User: The target is a bacterial YlbF family regulator: MNTDSVTLSPQLLAATEALAANLHQSEPFVLYRQAHDLLEADAQAQALRRQLSEAQAEVRMRQARGEVTQGDMDHLRTLHRVVQANRVILDYARTQQFAVDYLREVNREISELLGVDFASLARRPGCC

The starting design is a 75-residue minibinder: SLSPARRAVLAAQALFVGLVEAQLRALADGADGEDEEEQRRRFSRDFSRPAKELGLKTDEESEEAKWKLFKKFMQ

The two are predicted to dock like this:
Amino acid sequence: MNTDSVTLSPQLLAATEALAANLHQSEPFVLYRQAHDLLEADAQAQALRRQLSEAQAEVRMRQARGEVTQGDMDHLRTLHRVVQANRVILDYARTQQFAVDYLREVNREISELLGVDFASLARRPGCC
Amino acid sequence: SLSPARRAVLAAQALFVGLVEAQLRALADGADGEDEEEQRRRFSRDFSRPAKELGLKTDEESEEAKWKLFKKFMQ
């Protein structure tokens, strides 16, 4: 670190604020926020998404115990079909993945400039 | 070729990007209901360790400002 480290803190915050503003205006994040707002306003879509998530977790627990039944799998398949037919849920999932992929590209570009793998340093443990 | 100041700026930006990515992936996996105090503690832990390892200076005022930026960006 250079001997003038105090002046770097305001510069670091300002640079991070500028990056955040650019990400906010980017197409992936505009689309993601629009899809998120529509999902938040749609109680049935939220309920379906929650039901699928709960059913998946329950099947995983029962499978670990050797207790999963054909009825459990039929229920899960039905929920998958209903969720896949819901445009609001589908658009949210697609835009969410689009935003994640975009952030990975941005991080990769910065890491190449620095010669350091920031993606691995900043990720939570256990990320694939 | 990069100055130390330039390197620090890019590192801070990469760290922010990584934290936002991790949060989006957590939301996709159904993580919700975490209260704000737990979110703040996780942010401080996940930001402070990589920042220190990369030689970025952190203090309470700077971390508070970055936390507020992160919260505003995510909601």

Where does the binder sit?

Expert: Its first helix lies along a largely hydrophobic surface of the target's helices, including Leu19, Phe29, Leu103, Ile110 and Phe118. Its second helix reaches target Leu121, and its third covers the stretch from target Leu13 to Phe29. All structures and binding effects here are computed predictions, not measurements.

User: What does Phe16Leu do in the binder's first helix?

Expert: Predicted affinity falls sharply. Phe16 rests against target Thr16 and Ala20, while the leucine variant cannot be placed reliably. Leucine is also hydrophobic, so the ring's size and shape probably matter.

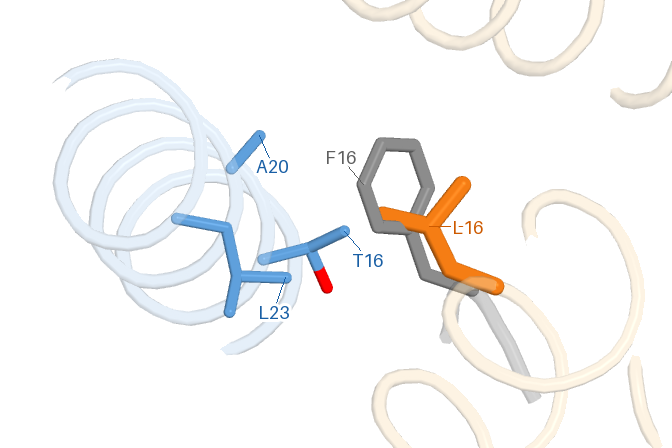
Phe16Leu, with the old side chain in gray, the new one in orange, and target Thr16, Ala20 and Leu23 in blue. Dashes in these pictures mark polar contacts in a single prediction; the text follows the consensus of the predictions, so the two can differ.

User: And Ala22Met, further along that helix?

Expert: Predicted affinity holds level, so the baseline stays. Alanine grazes target Arg124, while methionine finds no lasting partner for its longer chain. Binder Arg7 also stops packing against target Leu114.

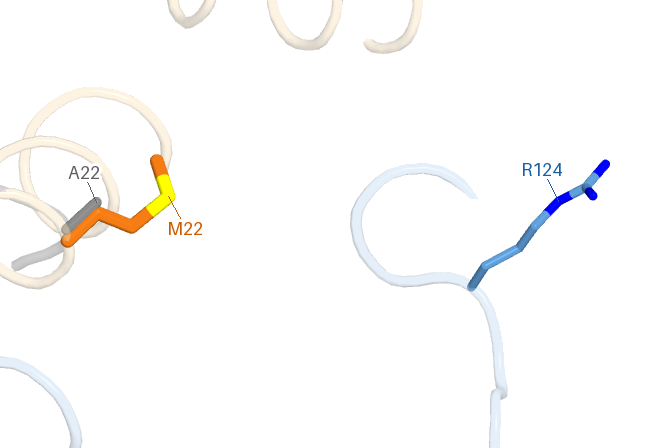
Ala22Met beside target Arg124.

User: What about Leu54Phe in the second helix?

Expert: It ties with the baseline in silico and is not kept. Leucine touches target Phe118 and Leu121, and the ring adds Val116, but this extra hydrophobic contact brings no evident benefit.

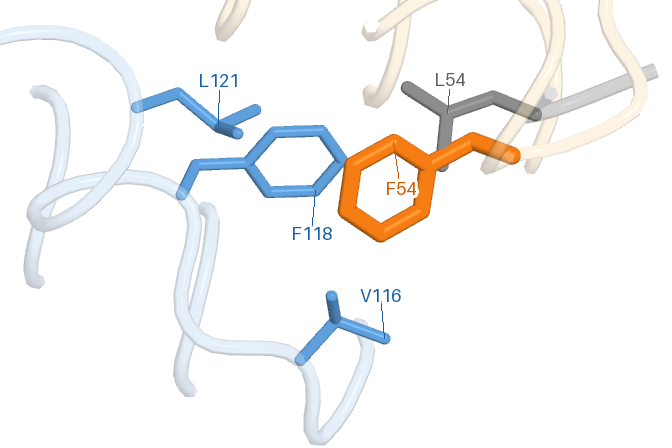
Leu54Phe with target Val116, Phe118 and Leu121.

User: How does Leu56Arg fare in the following loop?

Expert: It is expected to be a much weaker binder. Leucine only brushes target Leu12, yet the variant has no dependable binding position. So light a contact explains little, though a charge may be poorly tolerated in these nonpolar surroundings.

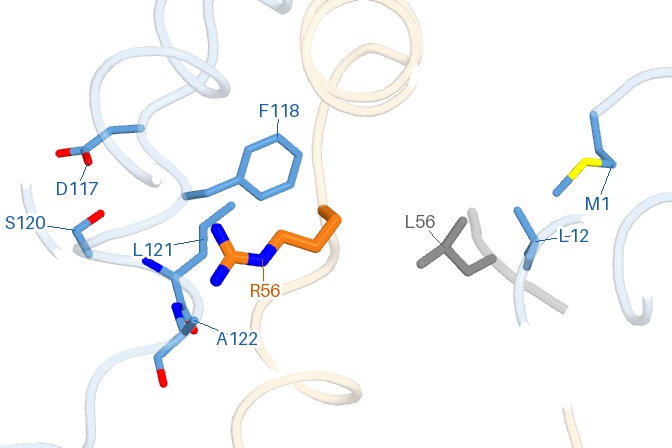
Leu56Arg laid onto the baseline pose, with target Leu12, Phe118 and Leu121.

User: And Leu2His, near the binder's N-terminus?

Expert: Predicted affinity is about unchanged, and leucine stays. Packing against target Leu114 gives way to a hydrogen bond with the backbone of target Leu113, plausibly an even trade.

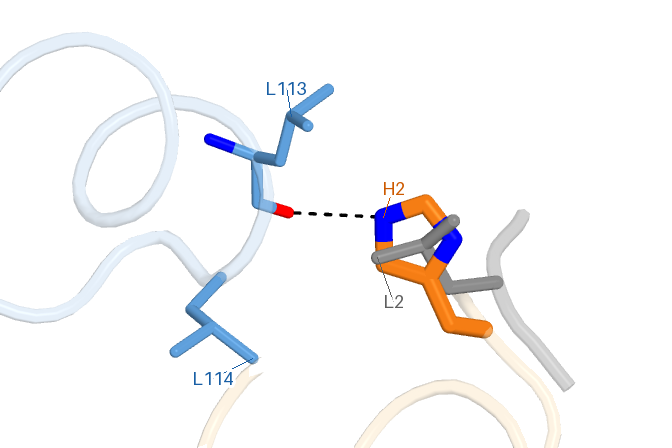
Leu2His near target Leu113 and Leu114.

User: What happens with Leu24Phe in the first helix?

Expert: It comes out far behind in the prediction. Leucine nestles among target Phe29, Tyr32, Ala99 and Val100, with a backbone hydrogen bond to Gln96. With phenylalanine the binder shifts, the Ala99 and Gln96 contacts disappear, and binder Arg7 loses its packing against target Leu114. The ring seems too bulky for this pocket.

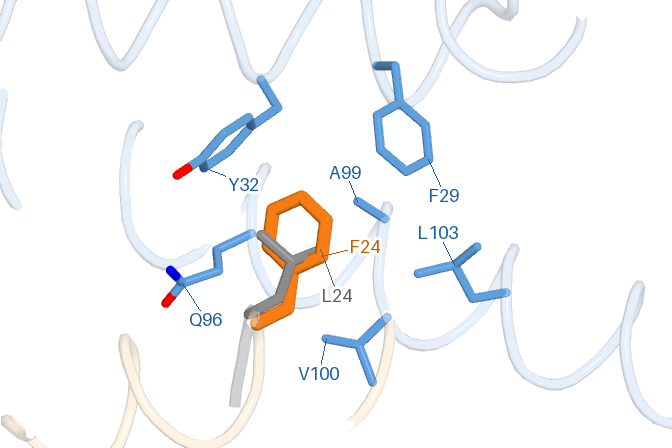
Leu24Phe among target Phe29, Tyr32, Gln96, Ala99 and Val100.

User: And Leu10Glu, earlier in that helix?

Expert: Predicted affinity decreases steeply. Leucine lies against target Ile110, Leu113 and Leu114, whereas the glutamate variant finds no convincing placement. Burying a carboxylate in that oily patch is probably costly.

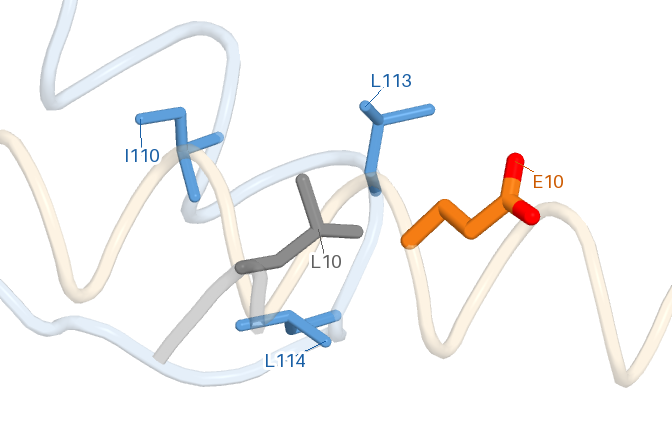
Leu10Glu laid onto the baseline pose, with target Ile110, Leu113 and Leu114.

User: What does Ala22Trp do?

Expert: It underperforms in silico. Alanine's faint contact with target Arg124 is replaced by nothing stable, and binder Leu54 loses target Leu121. Since methionine is tolerated here, the broad, rigid ring may be what disturbs the packing.

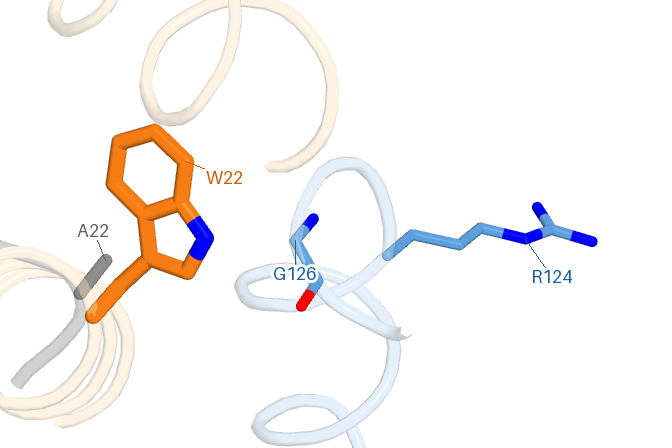
Ala22Trp with target Arg124 and Gly126.

User: How about Leu24His?

Expert: Predicted affinity falls a long way. Leucine's fit against target Phe29, Tyr32, Ala99 and Val100 gives way to an uncertain arrangement of the complex. Together with the phenylalanine result, this suggests the pocket prefers a branched aliphatic side chain to a ring, polar or not.

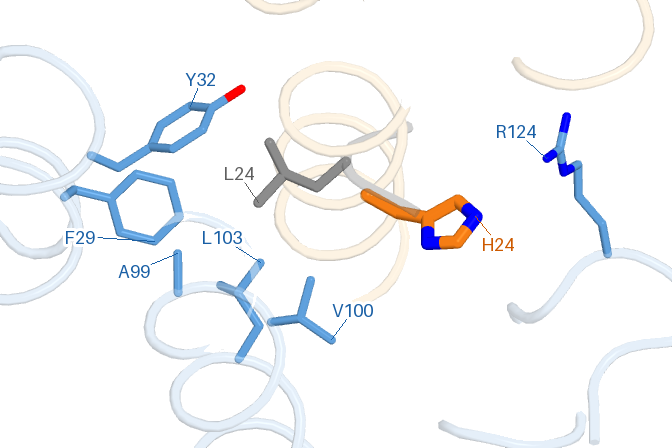
Leu24His laid onto the baseline pose, with target Phe29, Tyr32, Ala99 and Val100.

User: And Asp46Asn in the second helix?

Expert: Predicted affinity rises, and this variant becomes the baseline. Neither residue holds a steady contact with the target, and binder Leu24 loses its hydrogen bond to target Gln96, so the contacts do not explain the gain. Removing a negative charge may help indirectly.

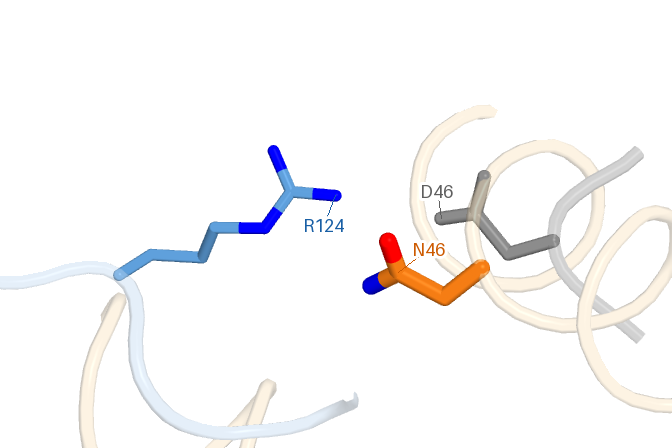
Asp46Asn with target Arg124.

User: With Asn46 in place, what does Glu53Ile do in the same helix?

Expert: It comes out level in the prediction and is left out. Glutamate has no regular target partner, and isoleucine only skims target Leu121, probably burying too little surface to matter. Elsewhere, binder Glu21 picks up target Val100.

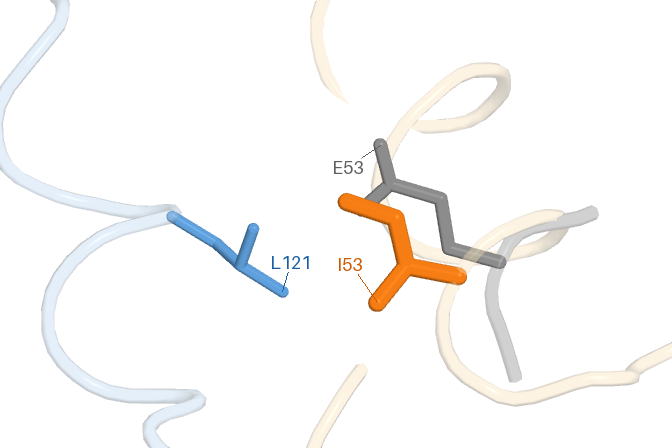
Glu53Ile beside target Leu121.

User: What about Phe16Tyr?

Expert: This variant underperforms badly in silico. In the current baseline, Phe16 meets target Thr16, Ala20 and Leu23, and tyrosine loses Leu23. Binder Leu2 also leaves target Leu114, although Ala14 of the binder gains a backbone hydrogen bond to target Asn107. The hydroxyl probably fits poorly in a snug nonpolar site.

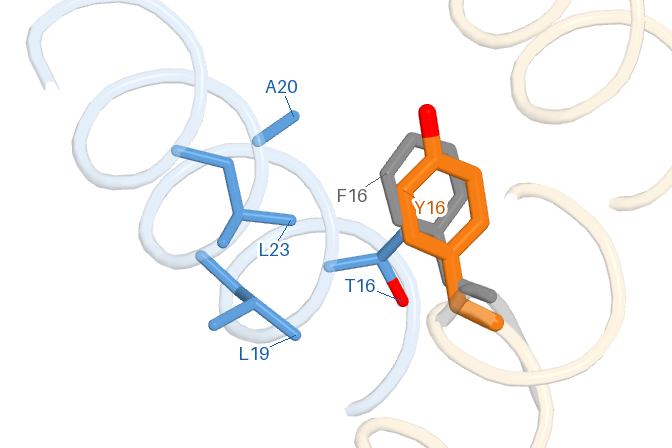
Phe16Tyr among target Thr16, Leu19, Ala20 and Leu23.

User: And Lys57Glu, in the loop before the third helix?

Expert: It is expected to be a stronger binder, and the change joins Asn46 in the baseline. Lysine touches target Ser5 and Val6. Glutamate lies against target Val6, Leu8 and Ser9 and hydrogen-bonds to the backbone of the last two. A carboxylate can accept bonds from backbone NH groups, which lysine cannot, and that may explain the gain. Binder Phe16 also reaches target Leu19, and the backbones of binder Ala14 and Leu24 bond to target Asn107 and Gln96, respectively.

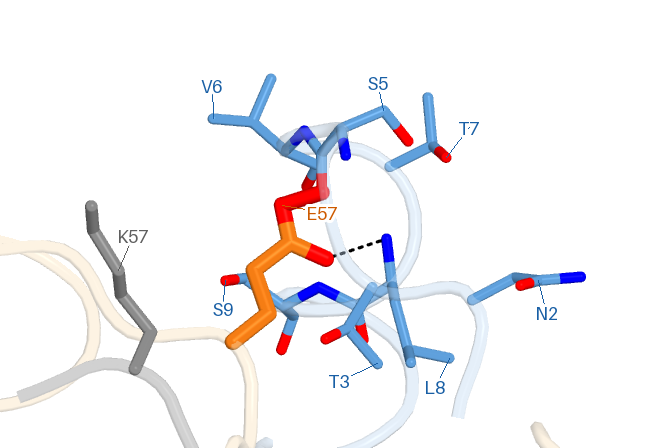
Lys57Glu with target Ser5, Val6, Leu8 and Ser9.

User: How does Ala11Leu fare in the first helix?

Expert: Predicted affinity hardly moves, so alanine stays. Leucine keeps the contact with target Phe118 and adds Leu114. Losses elsewhere may offset this: binder Arg7 no longer packs against that same Leu114, and binder Ala14 loses its bond to target Asn107.

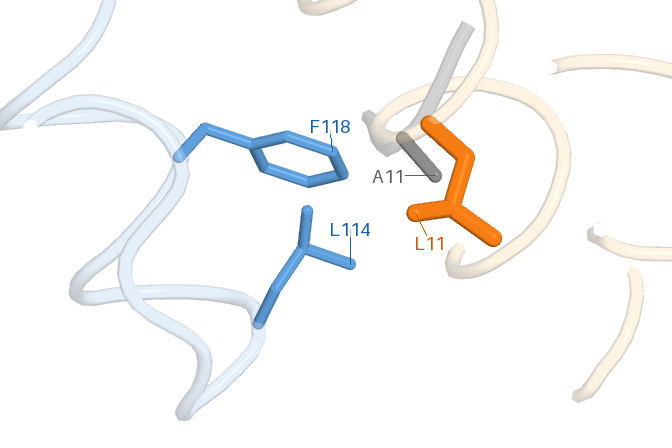
Ala11Leu near target Leu114 and Phe118.

User: And nearby Gln13Glu?

Expert: It roughly matches the baseline in silico and is not adopted. Glutamine touches target Ala15 and Leu19 and hydrogen-bonds to the Ala15 backbone. Glutamate, lacking the amide donor, keeps only Leu19. Binder Ala12 loses target Leu12, and binder Leu24 its bond to target Gln96, so these contacts appear dispensable.

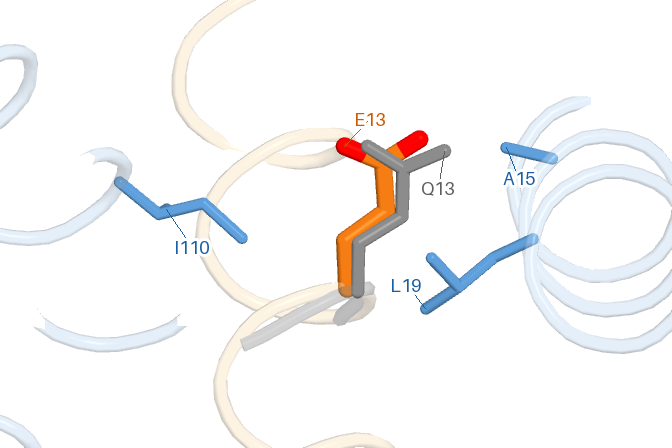
Gln13Glu with target Ala15, Leu19 and Ile110.

User: What does Leu27Gly do, late in the first helix?

Expert: It is expected to bind about as well, and the baseline stands. Leucine lightly touches target Tyr32 and Gln96, and glycine is just as marginal against target Arg49 and Gln96. This side chain seems to contribute little.

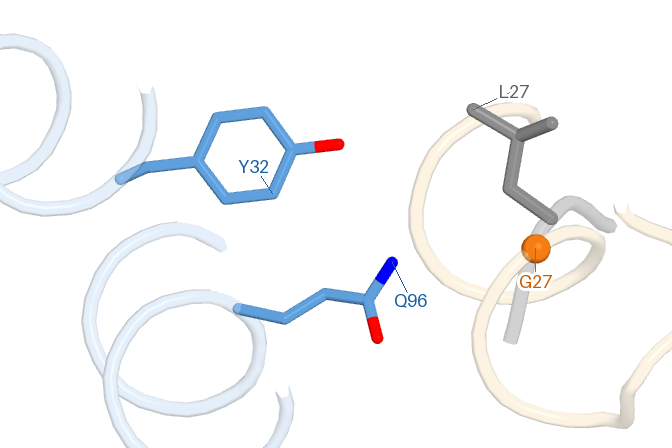
Leu27Gly beside target Tyr32 and Gln96.

User: And Leu19Lys in the same binder helix?

Expert: Predicted affinity decreases greatly. Leucine has no consistent target contact. Lysine reaches target Leu121, but the binder moves, and its Phe16, Val20 and Leu24 lose contacts with target Ala20, Phe29 and Gln96, respectively. The leucine may support the binder's own fold.

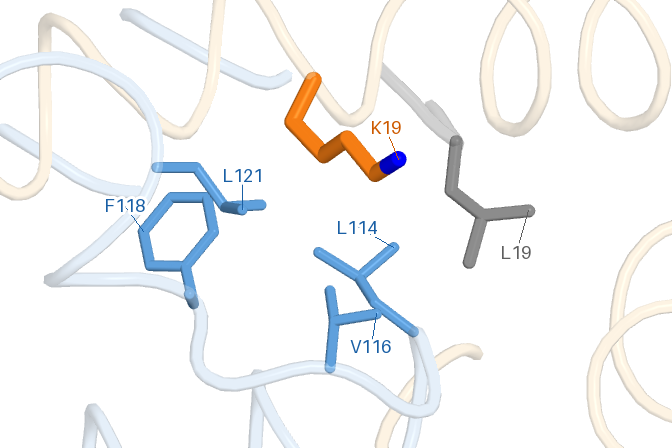
Leu19Lys, with the old binder laid onto the new pose, near target Leu114, Val116, Phe118 and Leu121.

User: Which design is best overall?

Expert: The one carrying Asp46Asn and Lys57Glu, which comes out far ahead of the start in the prediction and has a confidently modelled interface: SLSPARRAVLAAQALFVGLVEAQLRALADGADGEDEEEQRRRFSRNFSRPAKELGLETDEESEEAKWKLFKKFMQ

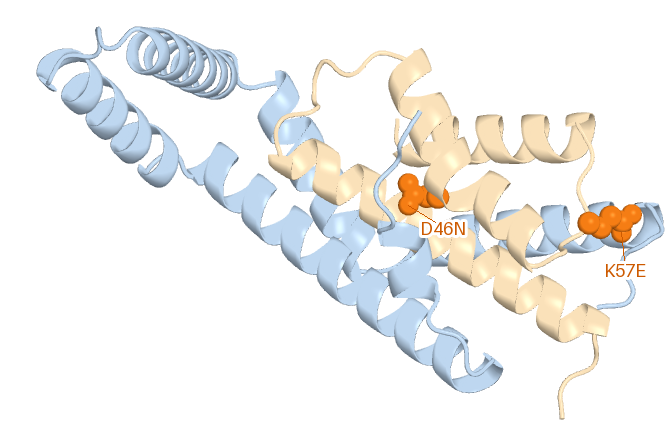
The final complex, with the target pale blue, the binder pale orange, and the Asp46Asn and Lys57Glu side chains as orange spheres.

User: What does this target want from a binder?

Expert: The predictions favor a closely fitted hydrophobic face on the first helix: Leu10 against target Ile110, Leu113 and Leu114, Phe16 against target Thr16, Leu19, Ala20 and Leu23, and Leu24 in the pocket by target Phe29 and Tyr32. They also favor glutamate at binder position 57, bonding to the backbone of target Leu8 and Ser9, and asparagine over aspartate at 46, for unclear reasons.

They argue against charges in place of binder Leu10, Leu19 or Leu56, leucine or tyrosine at 16, rings at 24 and tryptophan at 22. Extra hydrophobic contact from positions 11, 53 or 54 brings no predicted gain, so fit appears to count for more than added bulk.